The target is glutathione-dependent peroxiredoxin from Paracoccaceae.

Target sequence: MSIKPGDRLPEATLTRLSANGPDPVKLSDLTTGRKVVIFGLPGPFTGTCSTSHLPSFMRTAQAFKDKGVDEIICIAVNDAWVMDAWDKATGAGAAGVTLLADHASELTKALGQELTVPAIGFFSRSKRFALVAEDGVITHLQEEVAPGACDLTTGETLLSAL

Starting nanobody sequence: EVQLLESGGGEVQPGGSLRLSCAASGFSVRTSILSWYRQAPGKQREWVSTIDRGGKLMYAESVKGRFTISRDNAKNTLYLQMSSLRAEDTAVYYCAKIEFRNPRDQDDFYLYWGQGTLVTVKP

Modelled complex:
Amino acid sequence: MSIKPGDRLPEATLTRLSANGPDPVKLSDLTTGRKVVIFGLPGPFTGTCSTSHLPSFMRTAQAFKDKGVDEIICIAVNDAWVMDAWDKATGAGAAGVTLLADHASELTKALGQELTVPAIGFFSRSKRFALVAEDGVITHLQEEVAPGACDLTTGETLLSAL
Amino acid sequence: EVQLLESGGGEVQPGGSLRLSCAASGFSVRTSILSWYRQAPGKQREWVSTIDRGGKLMYAESVKGRFTISRDNAKNTLYLQMSSLRAEDTAVYYCAKIEFRNPRDQDDFYLYWGQGTLVTVKP
């Protein structure tokens, strides 16, 4: 079952690394009463994710804020330590993109975005997608048509649809 | 050009068997990582089985002991032998080839898909 515009975001708990280790982050705490962008990708530190997808949202972050977006959130199925290291390596947080770990693939599975490719060690990872939600209701959803593509889900393409 | 053409689907009674084939062109099955996926009506496409370049076989838990992946290098063809079929095995079955794009600077991958072949296990 795939999620679509008009649907409510599922309940999910993500994680963020803090001084006391991984802290839980309820998705509803980020989305209630707010306009947010959420995009997902298969893995931190991988080629397309690091050179194309994440940077496209870093470049467009201010333009999204100018259109009333309160937060731009990147999720990936990994642990909070890896997401923190990726944030430091990319400068994503400084550019206005919040990196959160979907450590158990809870949100990814609930969104119907699960990707499993065992030969490369990807189990229950996220497909490449991007969405906009207002007060927890999805208003826009972009998914890639071709596997491995980074085209329809970029910051620029999502921004042009607003 | 990479092409994958699945065949061998059809209707079968519970407990029955089918062999799916995936004829490959534009690449060698011997040197490739190849997989079967399936998509049941109303469900997401799910991984079924993989054979890697070294011949290592991997299976989803739901099919272990019932399905066997293999390849014939001379015919350049991937197979999925399915036995002890159940109603929940009803799906369109896809073969897939993984390819790594820009492996030095961009460690990402691309899946080439076939068109799929329908397997229906009667209730």

All structures and binding effects here are computed, and none has been tested experimentally.

Round 1 makes Q106P+Y110D in the binder's CDR3 loop, where Gln106 hydrogen-bonds to target Thr51 and Tyr110 rests against target Pro147 and Gly148. As a result, predicted affinity is lost. The variant cannot be placed reliably on the target, so contacts offer no explanation. The starting design remains the parent, the best design so far.

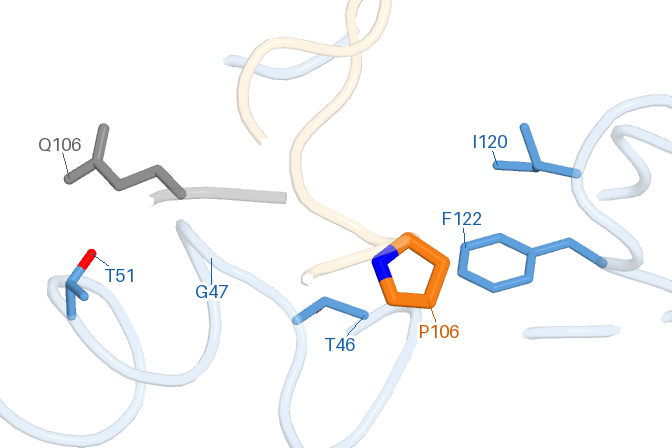
Q106P, overlaid on the parent's pose near target Thr46, Thr51 and Phe122, with the old side chain gray, the new one orange and target residues blue. Throughout, dashed lines are the polar contacts of just the one model drawn; some don't hold up in repeat predictions, and the text doesn't count them.

Round 2 pairs the same Tyr110 replacement with a change to its neighbor Leu111, which grazes target Val117 and Pro147. With Y110D+L111F, modeled binding improves, and this becomes the parent. Phe111 packs against both residues, while Asp110 only brushes target Ala146 and Pro147. The whole binder shifts, gaining contacts with target Gly47, Phe123 and Lys127 and losing others. The new seating may explain the gain, but neither replacement can be credited alone.

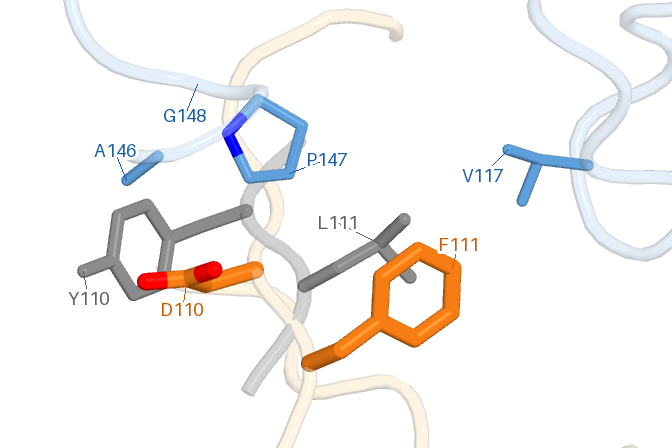
Y110D+L111F beside target Val117, Ala146, Pro147 and Gly148.

Round 3 tries I33F+D107F. Ile33, in CDR1, touches target Ala119. Asp107, in CDR3, hydrogen-bonds to target Thr46 and the backbone of Gly47, Thr48 and Cys49, and forms a salt bridge with target Arg128. The short version: likely much worse binding. No dependable pose emerges. A phenyl ring cannot supply aspartate's polar bonds, a plausible cause, though I33F may contribute.

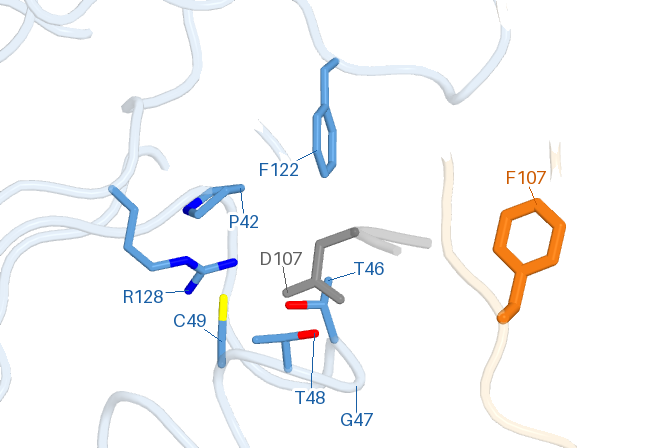
D107F, overlaid on the parent's pose among target Thr46, Gly47, Thr48, Cys49 and Arg128.

Round 4 makes I98L+F111L in CDR3, where Ile98 contacts target Ala119 and Phe111 contacts target Val117 and Pro147. In terms of predicted binding, the pair improves on the parent and is carried forward. Leu98 now meets Val117, and the restored Leu111 keeps Pro147. Two leucines may share this nonpolar surface more comfortably, although their effects are not separated.

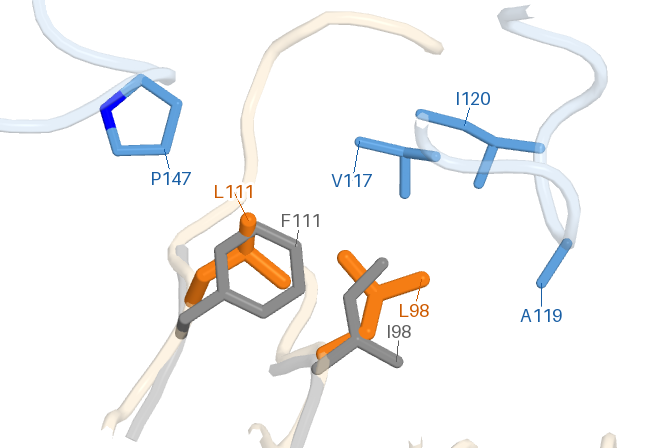
I98L+F111L with target Val117, Ala119, Ile120 and Pro147.

Round 5 tests R101A+D107E. Arg101, in CDR3, skims target Gly148 and Ala149, while Asp107 holds its polar network. After these replacements, the binder is expected to hold the target more loosely than the parent does. Neither new residue keeps a steady contact. Glutamate preserves the charge, so its extra methylene may stop the carboxylate from fitting against the target backbone, though losing Arg101 could also matter.

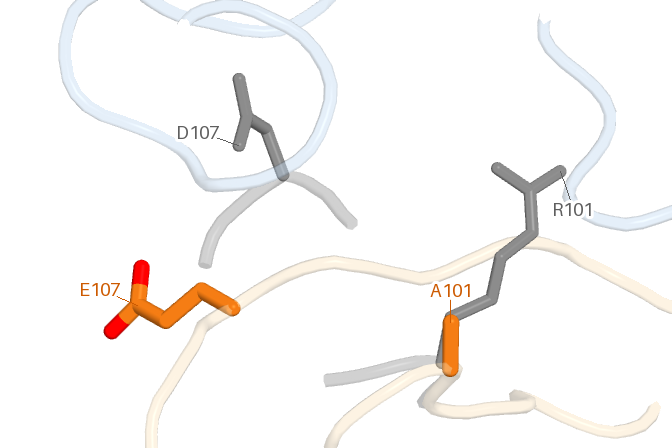
R101A+D107E, with the parent overlaid on the new pose and no target residue near enough to draw.

Round 6 changes the binder by L98T+Q106Y. Leu98 touches target Val117, and Gln106 now lies against target Thr46 and Phe122 while hydrogen-bonding to the backbone of target Ile120. What follows for predicted binding is severe impairment. Without a trustworthy pose, the reasons are guesses: threonine offers less nonpolar surface, and tyrosine may be too bulky.

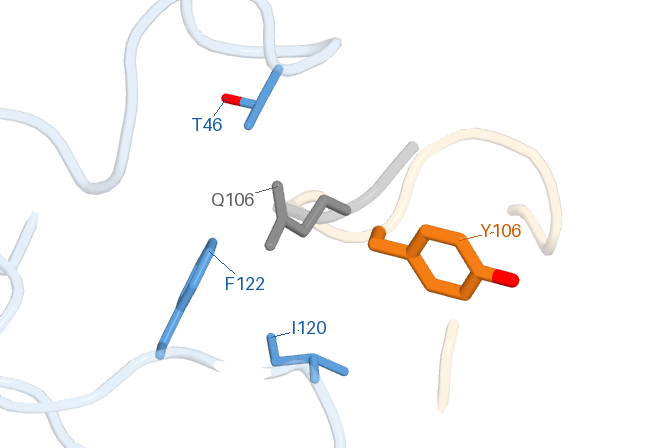
Q106Y with target Thr46, Ile120 and Phe122.

Round 7, T50D+Q106V, changes the same glutamine along with CDR2's Thr50, which lightly touches target Pro118. As a result, a great deal of predicted affinity is lost. Asp50 only grazes target Pro118 and Ala119, and Val106 scarcely reaches target Ile120. Valine is short and lacks glutamine's amide, which probably hurts, but the added charge at position 50 may too.

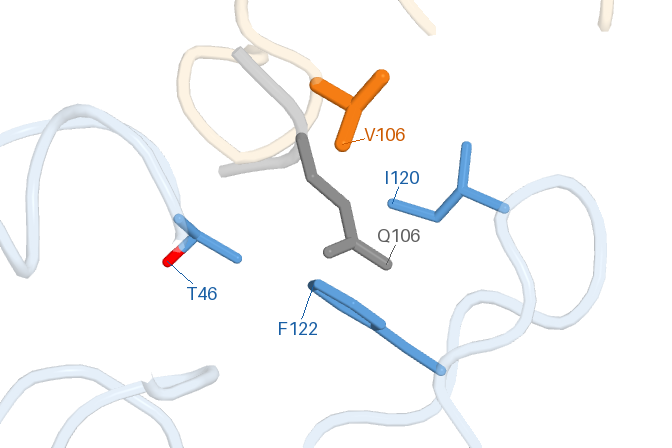
Q106V with target Thr46, Ile120 and Phe122.

Round 8 makes the single replacement F100I in CDR3, where Phe100 leans on target Ile120. Modeled binding improves, and the variant becomes the parent. Ile100 touches the same residue, while binder Phe109 loses a backbone hydrogen bond to target Gly148. The contacts do not explain the gain, though a smaller aliphatic side chain may fit more easily.

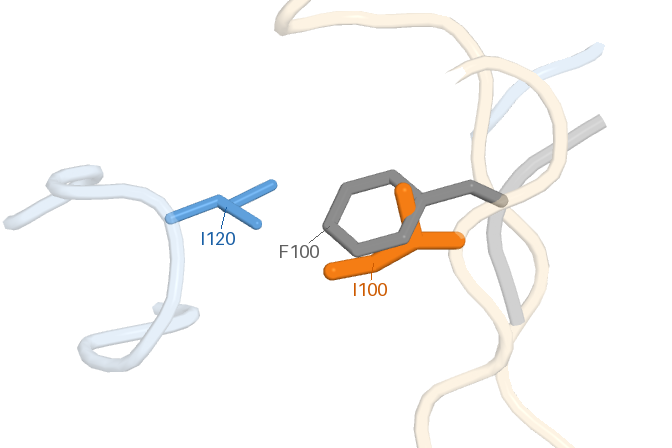
F100I beside target Ile120.

Round 9 tries Q106P alone, with Gln106 still touching target Thr46, Ile120 and Phe122. In short, binding is likely worse. Pro106 retains the packing against Thr46 and Phe122 but has no hydrogen to donate to the Ile120 backbone, which plausibly accounts for the drop. Binder Gln44 also loses its hydrogen bond to target Glu114.

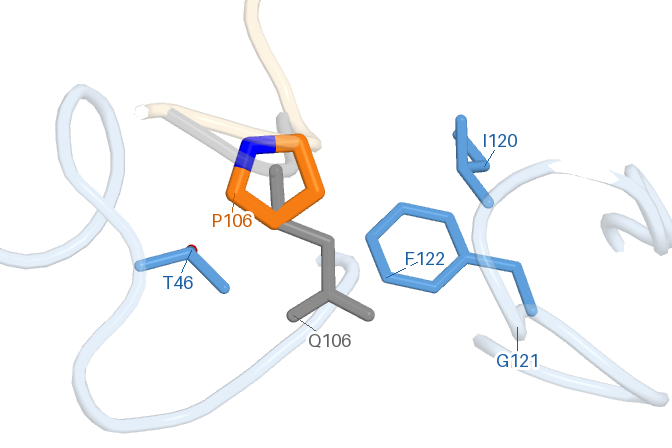
Q106P with target Thr46, Ile120, Gly121 and Phe122.

Round 10 makes D107N, replacing the aspartate that links target Arg128 and the stretch from Thr46 to Cys49. For predicted binding, this is a large step backward from the parent. Asn107 makes only glancing contact with target Thr48 and Gly148. Since asparagine is nearly the same size but neutral, the negative charge appears to hold the network together.

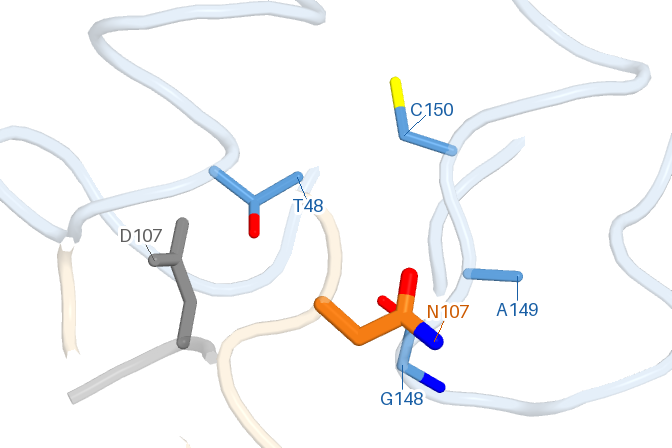
D107N near target Thr48, Gly148, Ala149 and Cys150, with the parent overlaid on the new pose.

Round 11 applies Q106L to the glutamine that spans target Thr46, Phe122 and the Ile120 backbone. Afterward, the modeled binder holds on far more loosely than the parent. Leu106 packs against Ile120 alone, without the hydrogen bond. Similar bulk seems a poor substitute for a slender side chain with a polar tip.

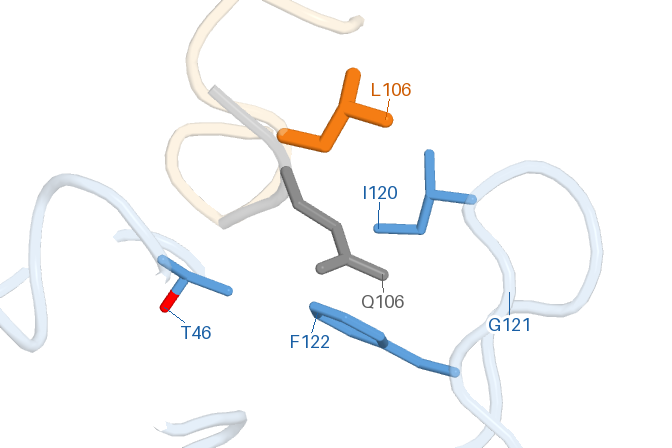
Q106L with target Thr46, Ile120, Gly121 and Phe122.

Round 12 alters the binder by I33Y+F109I. Ile33 touches target Ala119, and Phe109 nestles among target Val117, Ile120, Phe122 and Pro147. The computed consequence for binding is heavy impairment. Tyr33 keeps Ala119. Ile109 gains a backbone hydrogen bond to target Gly148 but loses Phe122 and Pro147. It probably underfills the hydrophobic patch, although the larger residue at 33 may share the blame.

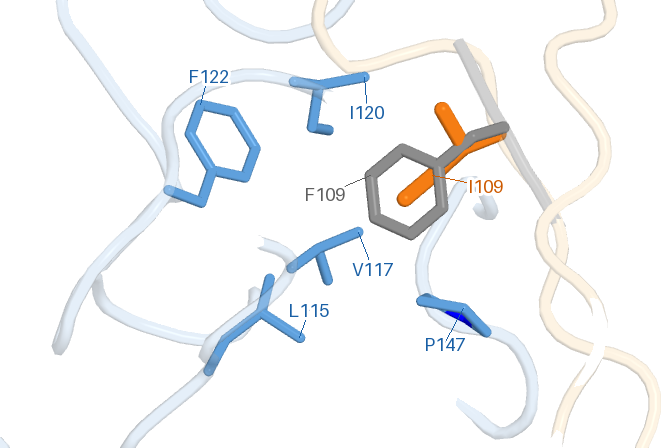
F109I among target Leu115, Val117, Ile120, Phe122 and Pro147.

Round 13 tests G54N+Q106P. Gly54, in CDR2, has no lasting target contact, and Gln106 has its usual three partners. As a result of the pair, predicted affinity falls. Asn54 stays out of contact, and Pro106 again packs without the hydrogen bond. The resemblance to round 9 suggests that proline is responsible.

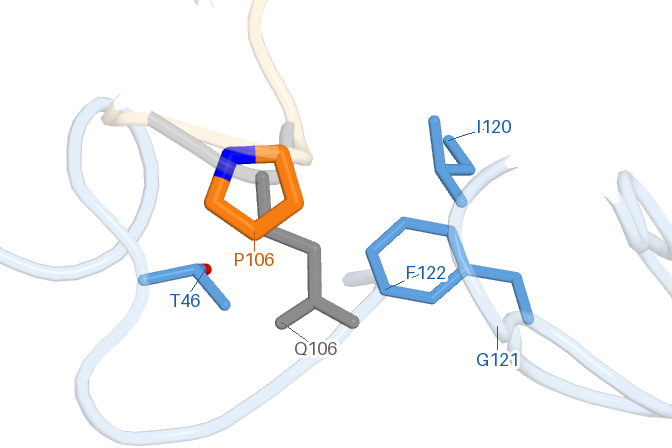
Q106P near target Thr46, Ile120, Gly121 and Phe122.

Round 14 makes D105Y+F109H. Asp105, in CDR3, touches target Gly47 and hydrogen-bonds to its backbone, while Phe109 occupies the hydrophobic patch. Here modeled binding suffers. Tyr105 keeps the contact without the bond. His109 holds target Ile120 and Phe122 and gains a backbone bond to Gly148, but gives up Val117 and Pro147. Either the missing bond or the smaller, more polar ring could be the cause.

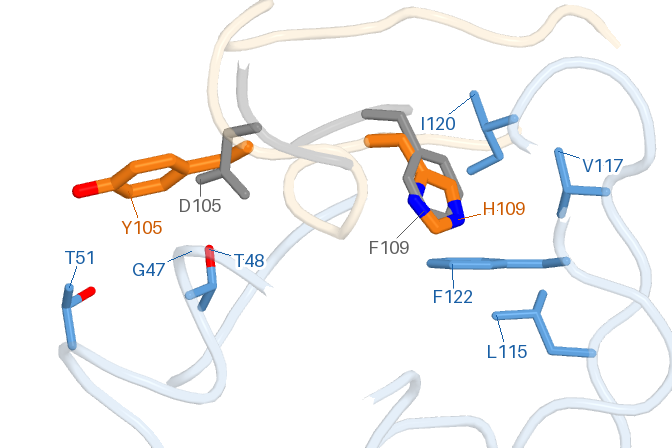
D105Y+F109H with target Gly47, Val117, Ile120 and Phe122.

Round 15 tries D107Y+F109L, replacing both the aspartate paired with target Arg128 and the ring seated against target Val117, Ile120, Phe122 and Pro147. The short version: likely far worse binding. No reliable placement is found, so disruption of the polar network and the packing is only an inference.

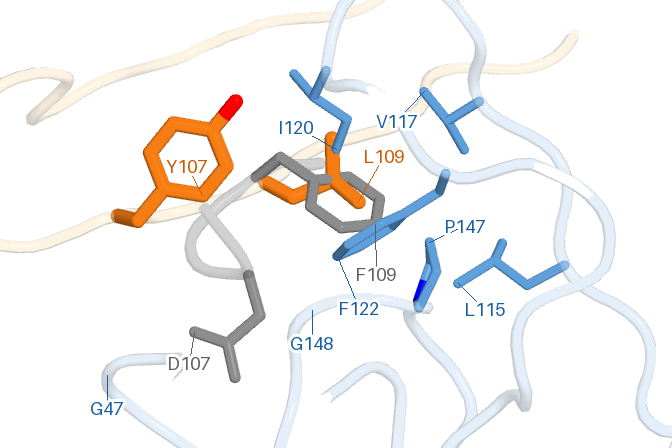
D107Y+F109L, overlaid on the parent's pose near target Gly47, Val117, Ile120, Phe122 and Pro147.

The best design is the parent from round 8. It carries I98L+F100I+Y110D and is predicted to bind far better than the start, with a confidently modeled interface.

Its sequence: EVQLLESGGGEVQPGGSLRLSCAASGFSVRTSILSWYRQAPGKQREWVSTIDRGGKLMYAESVKGRFTISRDNAKNTLYLQMSSLRAEDTAVYYCAKLEIRNPRDQDDFDLYWGQGTLVTVKP

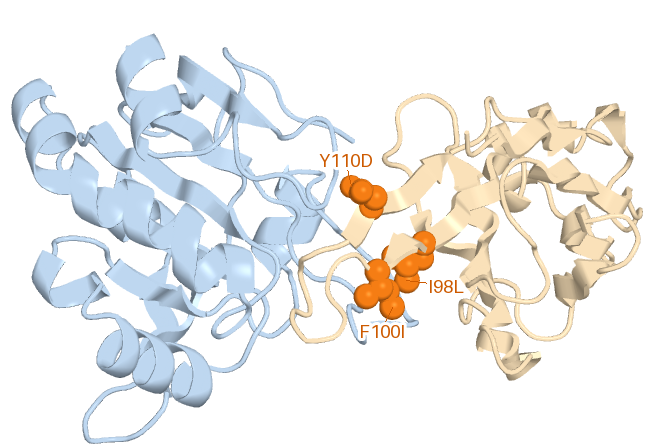
The whole final complex, with the target pale blue, the binder pale orange and the side chains of I98L+F100I+Y110D as orange spheres.

Against this target, the predictions favor an interface carried by binder positions 106, 107 and 109. Position 107 needs aspartate's short, charged side chain to join target Arg128 and the backbone from Gly47 to Cys49. Position 106 favors glutamine, which both packs and hydrogen-bonds. Position 109 appears to favor phenylalanine across target Val117, Ile120, Phe122 and Pro147, though it is never varied alone.

Around that core, the models favor aliphatic binder residues, Leu98, Ile100 and Leu111, on the same nonpolar surface, with support from Asp105 and from framework Tyr37, Gln44 and Trp47. They argue against neutralizing or lengthening residue 107 and against removing the amide at 106. More tentatively, they disfavor smaller side chains at 109 and aromatic ones at 33.